Substitutions in a nanobody designed against nucleoid-associated protein DDW98_15975

The target was the nucleoid-associated protein DDW98_15975 from Gammaproteobacteria.

Target sequence: MNSMAGPFDKLFEQARRLGDDMQRAAHDLANLEVTGEAGAGLIQVKLNGRREVNEVRIDPQLLRDQALLEDLLAGAMNDALRKLEKALGQKVTGMAGGFKMPGGFPGA

Starting nanobody, numbered sequentially rather than by an antibody scheme: EVQLVESGGGLVQAGESLRLSCAASGSTSGIAMMGWYRQPPGKQREGVAAILSNGLIAYAESVKGRFAISKANAKNTVYLQMNSLRPEDTAVYYCKVQQGRVDYWGQGTQVTVSS

Here is the predicted structure of the unmutated complex.
């Protein structure tokens, strides 16, 4: 790859490394998972670090009561979101000492 | 808004029983679920038992046949009868109420089961 020899080679190499770092960070977040629940486990929702829903489990007994199902599902989603925010905060704190996310420096 | 008052925890020997209670007060219409969760030492909080507004009752597999949840509707009070207690039941037990889509938690009561 010598069609861009000279000053642009270093710029393109730095841009490629940044893209690689961002790809690795995105993969690491996809492996972080939390489980929210409601009704002592009758509904479970799993979210990953990219805020994607990996799984929803609903106990079949709830299917007979739509309003109750909707309330418990909302509760399980809120529980999952709260747990995810806590897990992401702890992960960022652990990273601040040795690993940096592209696009900014998380506090000292 | 719902306020929760828990009671009934303590220290017991394996094989003994305890009864926990949780009284809900304040604005108590629209309660979807009342139940019990526990946090064993060094572990995450886990569901133990719940009673839903439609009468459905759920138990964690580890407590089925030993624990019984019940509710005194006139008092908005939920009970957990804990029989045949084991050391692994040692935990802080929390009352939880879900009203609509909002969760309320009690302050927790310690249950310790010695062998």
């Amino acid at each position: 790859m010598n069609s861009m020899a000279g000053p642009f080679d270093k710029l393109f190499e730095q841009a490629r490394r940044l893209g690689d770092d961002m790809q690795r960070a995105a993969h690491d977040l996809a492996n972080l998972e939390v489980t929210g629940e409601a009704g002592a486990g009758l509904i479970q929702v799993k979210l990953n670090g990219r805020r994607e829903v990996n799984e929803v489990r609903i106990d079949p007994q709830l299917l007979r009561d739509q309003a109750l199902l909707e309330d418990l599902l909302a509760g399980a989603m809120n529980d999952a979101l709260r747990k995810l925010e806590k897990a992401l905060g702890q992960k960022v704190t652990g990273m601040a000492g040795g690993f940096k996310m592209p696009g900014g420096f998380p506090g000292a | 808004e719902v306020q929760l008052v828990e009671s009934g925890g303590g220290l017991v020997q394996a094989g003994e029983s305890l009864r926990l209670s949780c009284a809900a007060s304040g604005s108590t219409s629209g309660i979807a679920m009342m139940g019990w969760y526990r946090q064993p030492p060094g572990k995450q909080r886990e569901g133990v038992a719940a009673i839903l507004s439609n009468g459905l009752i759920a138990y964690a597999e580890s407590v089925k046949g030993r624990f019984a949840i019940s509710k005194a509707n006139a008092k908005n009070t939920v009970y957990l009868q804990m029989n045949s207690l084991r050391p692994e039941d040692t935990a802080v037990y929390y009352c939880k109420v879900q009203q609509g889509r909002v969760d309320y938690w009690g302050q927790g009561t310690q249950v310790t089961v010695s062998s």

All structures and outcomes described here were predicted by a structural model, and none was verified by measurement.

The first variant changed the binder from L to I at position 52, N to F at 54, L to I at 56 and Q to W at 98. In CDR2, L52 had rested on the target's L42, L68 and L72, N54 had hydrogen-bonded to its D65 and touched its L68, and L56 had leaned on its Q61. In CDR3, Q98 had hydrogen-bonded to the target's D71 backbone and touched its L72. The calculation strongly disfavored the set. The nanobody could not be placed reliably, perhaps because two new aromatic rings crowded the interface, and the starting sequence remained the working design.

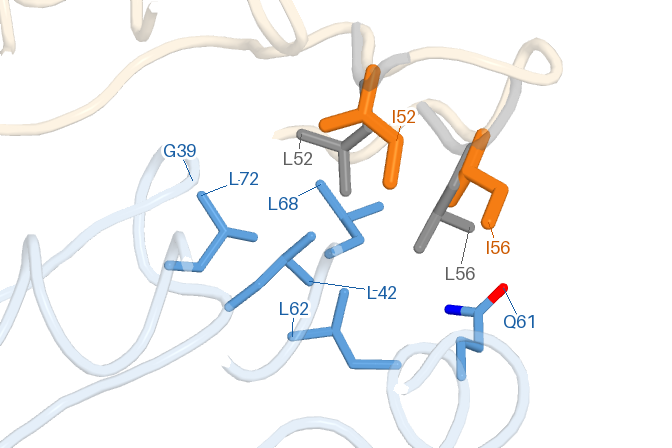
L to I at 52 and 56, overlaid on the earlier pose, with old side chains gray, new ones orange and target residues including L42, Q61, L68 and L72 blue. Only one of the repeated predictions is pictured each time, with dashes for its possible hydrogen bonds; some don't hold up in repeat predictions, and the text doesn't count them.

Next came L to A at position 56, A to D at 58, Q to N at 98 and R to Y at 101. Besides the contacts of 56 and 98, these involved A58, which lay against target L42, and R101, which formed a salt bridge with target D71 and touched target A74. This variant was also strongly disfavored. It had no dependable pose, though losing a salt bridge and putting a charge beside a leucine were both plausible costs.

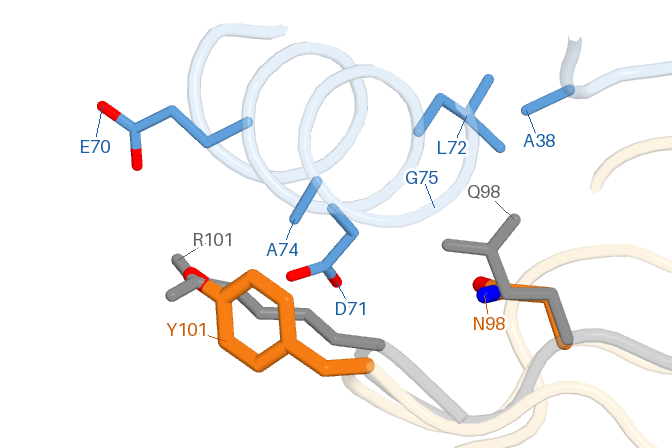
R to Y at 101 and Q to N at 98, overlaid on the earlier pose near target D71, L72 and A74.

The third variant combined L to F at position 52, N to F at 54, Q to W at 98 and R to E at 101, replacing residues that met the target's three leucines, D65 and D71. It was heavily disfavored, and its placement was uncertain. Added bulk or repulsion from target D71 could have contributed.

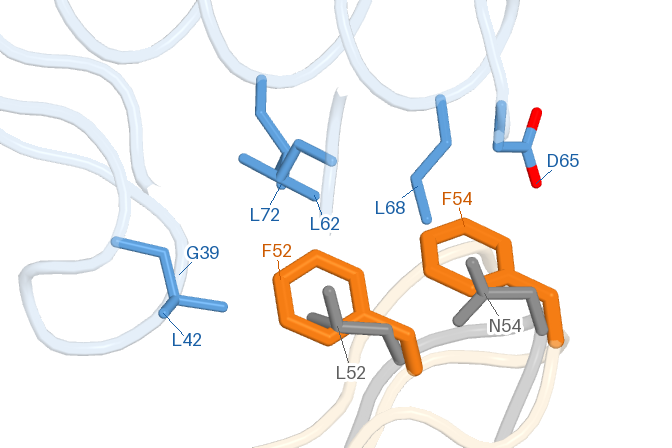
L to F at 52 and N to F at 54, overlaid on the earlier pose near target L42, D65, L68 and L72.

A single substitution followed, N to K at position 54, the partner of target D65 and L68. The calculation disfavored it, though less severely. No trustworthy pose emerged. Lysine could in principle pair with aspartate, so its length may have been the problem.

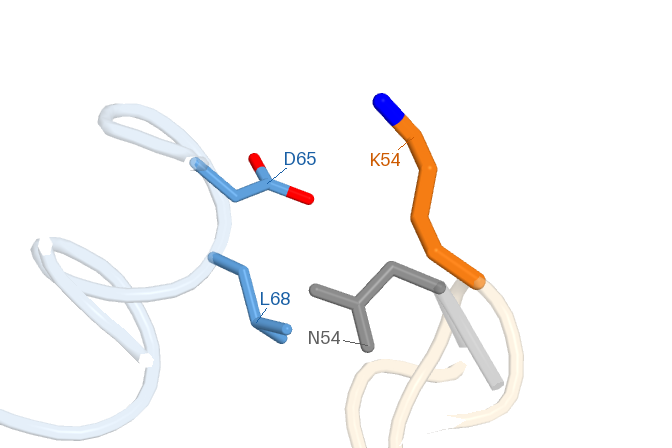
N to K at 54, overlaid on the earlier pose beside target D65 and L68.

A to L at position 50 was then paired with G to K at 100. The alanine had sat against G39 in a target loop, while the glycine had only grazed target D71. The pair was strongly disfavored and gave no convincing complex. Leucine may have been too large so near the target's backbone, but the lysine could not be excluded as the cause.

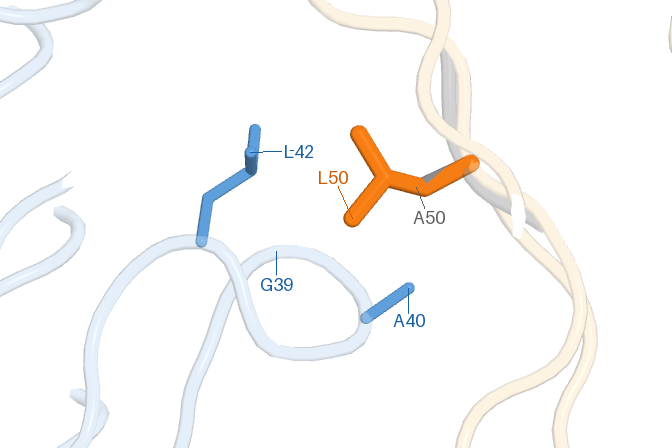
A to L at 50, overlaid on the earlier pose near target G39, A40 and L42.

N to G at position 54 removed the side chain that reached target D65 and L68. This was disfavored by a wide margin, with no reliable placement. The asparagine's contacts probably mattered, and glycine may also have loosened CDR2.

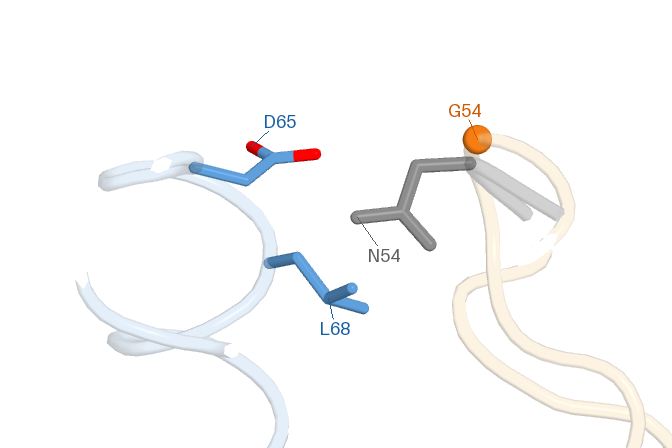
N to G at 54, with target D65 and L68.

Another variant carried A to Y at position 50 and Q to H at 98, where the old residues had met target G39 and target D71 and L72, respectively. The calculation strongly disfavored it and found no secure pose. Crowding at 50 was again a reasonable guess, although again a second substitution clouded the reading.

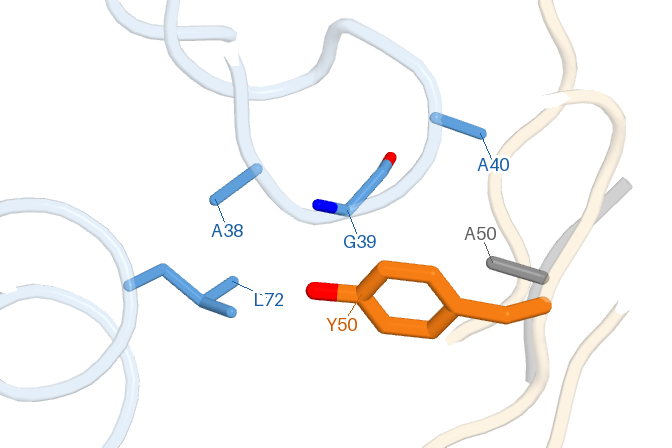
A to Y at 50, with target A38, G39, A40 and L72.

N to H at position 54 came with G to Y at 100, altering the hydrogen-bond partner of target D65 and the glycine near target D71. The result was strongly disfavored, leaving no contacts that could be trusted. Histidine may not have reproduced the amide's geometry, or CDR3 may have needed the backbone freedom of glycine.

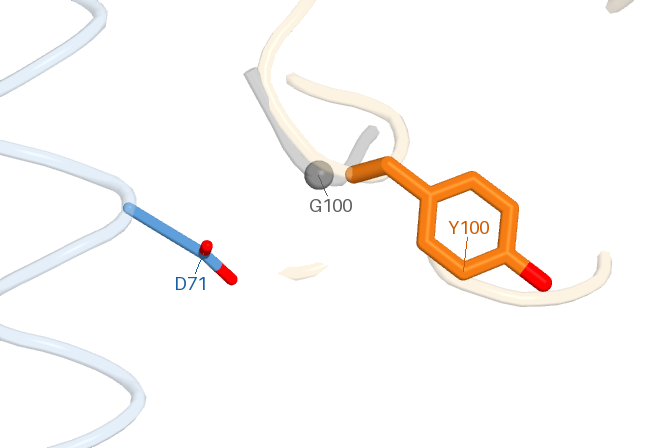
G to Y at 100, overlaid on the earlier pose beside target D71.

In CDR1, A to N at position 32 enlarged a residue that had only brushed target L68 and D71. It was heavily disfavored, and the nanobody's position became uncertain. Light contact evidently did not guarantee room for a larger, polar side chain.

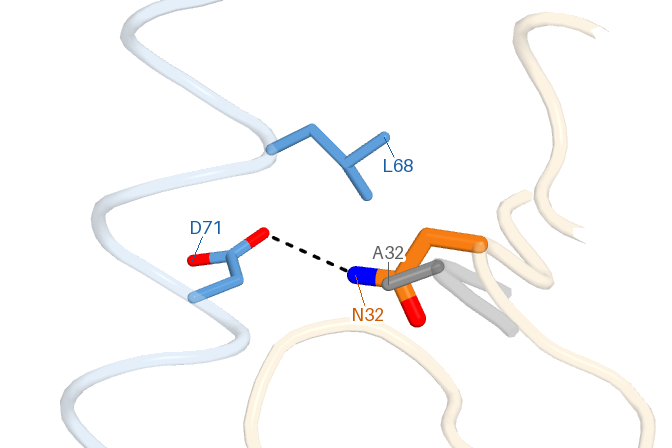
A to N at 32, with target L68 and D71.

M to S at position 33 shortened the neighboring residue, which had lain against target G39. The calculation favored this variant, and it became the working design. Serine only skimmed target L72, but binder A50 now reached target A40 as well as G39. Removing the long methionine probably let the target's loop settle closer.

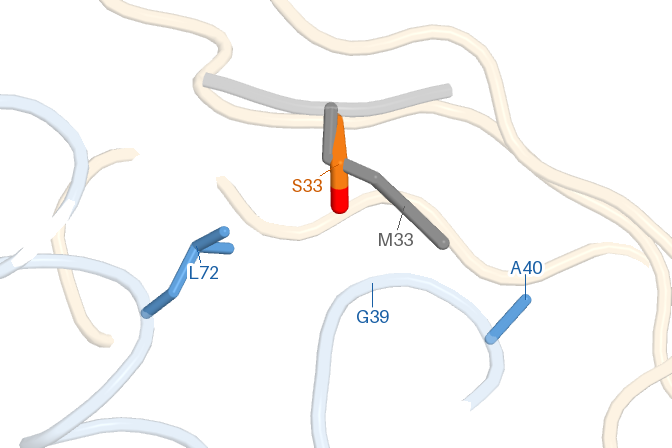
M to S at 33, with target G39, A40 and L72.

On that background came R to G at position 101. Here the arginine had touched target A74 and hydrogen-bonded through its backbone to target N78. The substitution was strongly disfavored and left no dependable pose. In this setting, lost packing or a more flexible CDR3 could have been responsible.

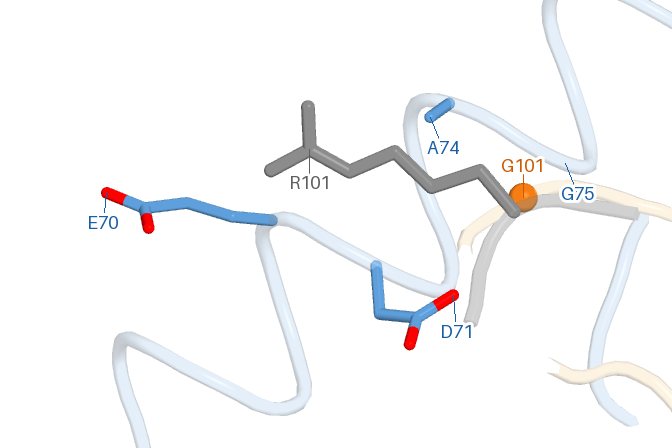
R to G at 101, with target E70, D71, A74 and G75.

The next variant brought L to I at position 56, Q to L at 98, Q to R at 99 and V to R at 102. Binder L56 had touched target Q61, binder Q98 had met the target's D71 backbone and L72, and the other two had made no lasting contact. The set was favored and carried forward. Isoleucine kept the Q61 contact, while leucine gave up the hydrogen bond and lay against target L72 and G75, a nonpolar stretch of helix that plausibly suited it. Neither arginine made steady contact, though their charge may have complemented this acidic surface. No one substitution could be credited.

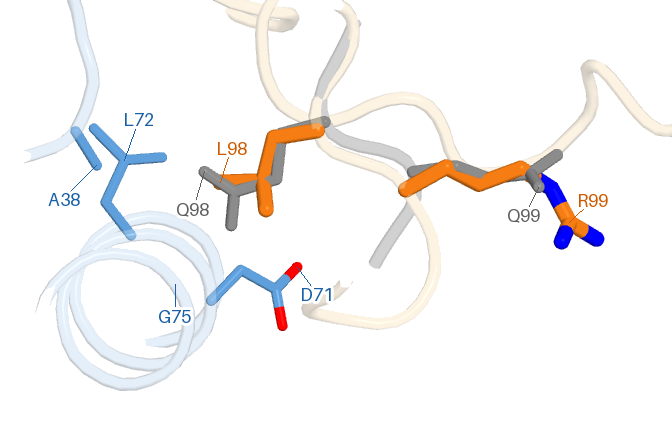
Q to L at 98 and Q to R at 99, with target A38, D71, L72 and G75.

I to L at position 56 and L to Q at 98 were then combined with G to N at 100 and R to G at 101. The first two had made the contacts just described, and the glycine had no steady partner. The arginine had formed a salt bridge with target D71 alongside its contacts with target A74 and N78. The calculation disfavored this variant. Glutamine regained its hydrogen bond but lost target G75, leucine still met target Q61, and asparagine scarcely reached target D71. The new glycine's backbone hydrogen-bonded to target D71 and N78, and binder A32 settled against D71. These gains apparently did not offset what had been removed.

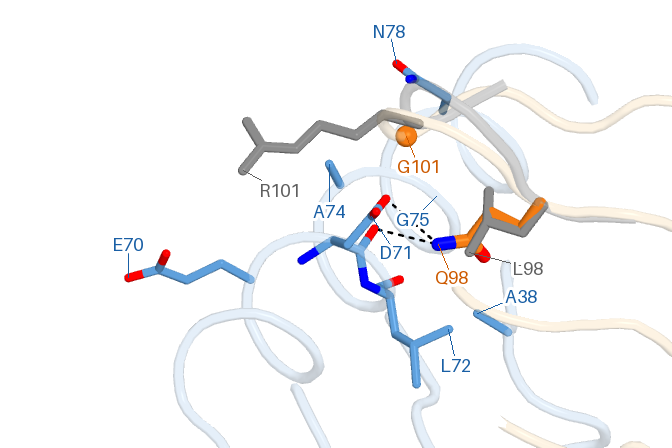
R to G at 101 and L to Q at 98, with target D71, L72, G75 and N78.

A to N at position 58 was tried with R to G at 101. The alanine had touched target L42, and the arginine target D71, A74 and N78. This pair was favored and became the working design. Asparagine kept the L42 contact and added hydrogen bonds to the backbone of target G39 and A40. Glycine retained only the backbone bond to N78, while binder A32 gained contact with target D71. Since both earlier variants with this glycine had been disfavored, the asparagine was the likelier source of the gain, although it was never tested alone.

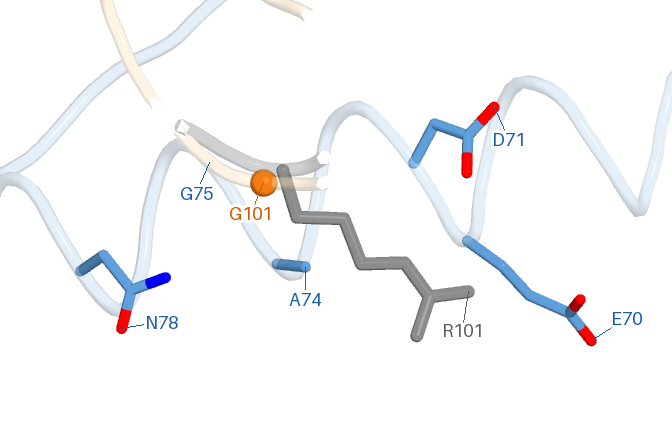
R to G at 101, with target D71, A74, G75 and N78.

A to Q at position 50 and I to N at 56 replaced the residues lying against target G39 and A40 and against target Q61. The variant was strongly disfavored and could not be positioned with confidence. As with leucine and tyrosine, a larger residue at 50 may have obstructed the target's loop, though the loss of nonpolar surface at 56 could also have counted.

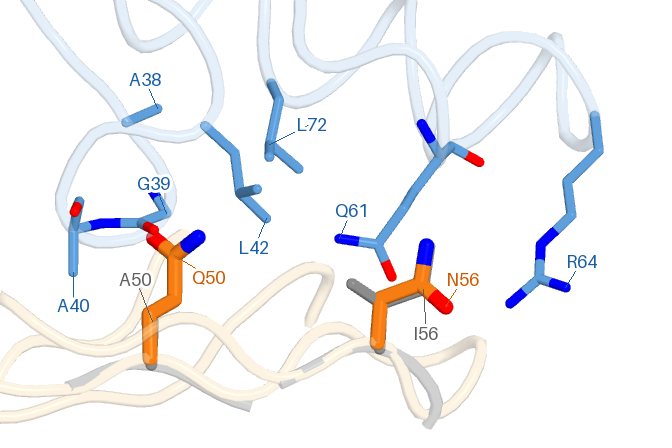
A to Q at 50 and I to N at 56, overlaid on the earlier pose near target G39, A40 and Q61.

A to S at position 32 came with K to L at 96. The alanine had rested on target D71, and the lysine had formed a salt bridge with target E37. The calculation heavily disfavored the pair, and no reliable complex emerged. The missing salt bridge was an obvious suspect, but a polar residue at 32 had already fared poorly alone.

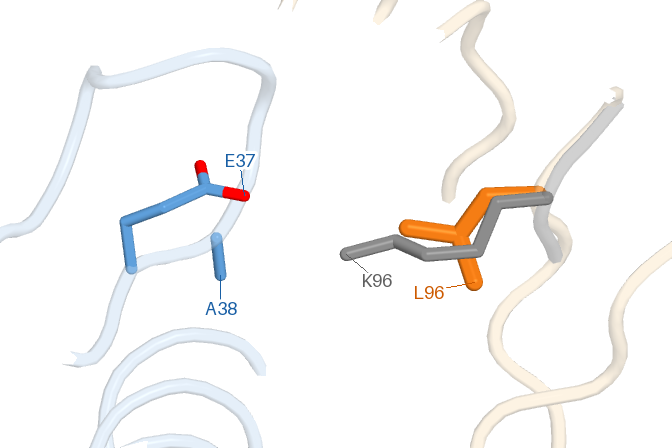
K to L at 96, overlaid on the earlier pose beside target E37 and A38.

I to E at position 56 put a charge on the residue leaning against target Q61. It was strongly disfavored. Glutamate hardly reached Q61, and binder A50 lost its contact with target A40, suggesting that a branched nonpolar residue at 56 had helped to seat CDR2.

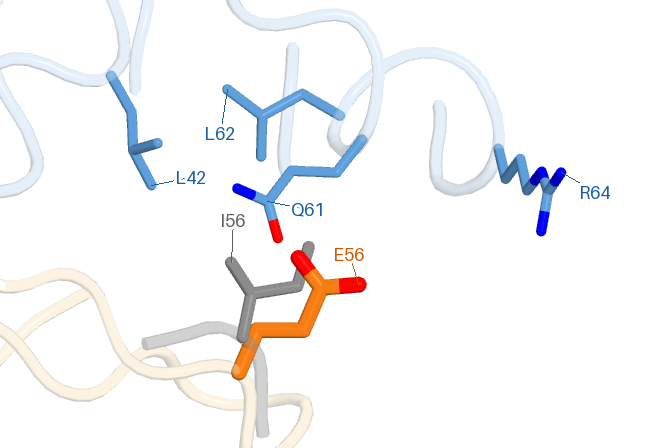
I to E at 56, with target L42, Q61, L62 and R64.

The best design overall therefore carried M to S at position 33, L to I at 56, A to N at 58, Q to L at 98, Q to R at 99, R to G at 101 and V to R at 102. It was strongly favored over the start, and its interface was predicted with confidence.

Final sequence: EVQLVESGGGLVQAGESLRLSCAASGSTSGIASMGWYRQPPGKQREGVAAILSNGIINYAESVKGRFAISKANAKNTVYLQMNSLRPEDTAVYYCKVLRGGRDYWGQGTQVTVSS

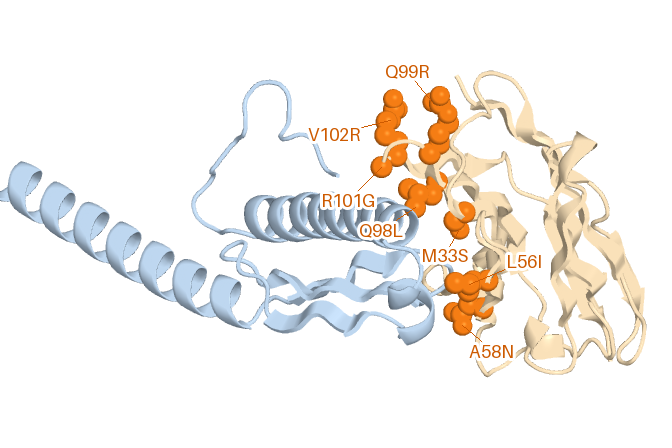
The whole final complex, with the target pale blue, the binder pale orange and side chains that differ from the start as orange spheres.

Against this target, the predictions favored a binder that fitted closely around the target's G39 and A40 loop, with small side chains at binder positions 33 and 50 and an amide at 58 to hydrogen-bond to the loop's backbone. Nearby, binder Y37, which was never varied, hydrogen-bonded to the target's E37 and A40 backbone, and binder K96 paired with that same glutamate. Aliphatic residues at binder positions 52, 56 and 98 covered the target's L42, Q61, L68, L72 and G75, while the binder kept asparagine at 54 for target D65 and alanine at 32 against target D71. Binder position 101 supplied a backbone hydrogen bond to target N78, with glycine there favored only alongside asparagine at 58. Binder D103, also never varied, formed a salt bridge with target R82 but sat near the like charge of target D79.

The clearest things to avoid in the binder, each shown by a single substitution, were lysine or glycine at 54, asparagine at 32, glutamate at 56 and glycine at 101 without compensating changes. Larger residues at 50, new aromatic rings across the interface and loss of the lysine at 96 were also disfavored, though only ever tested in combination with other substitutions.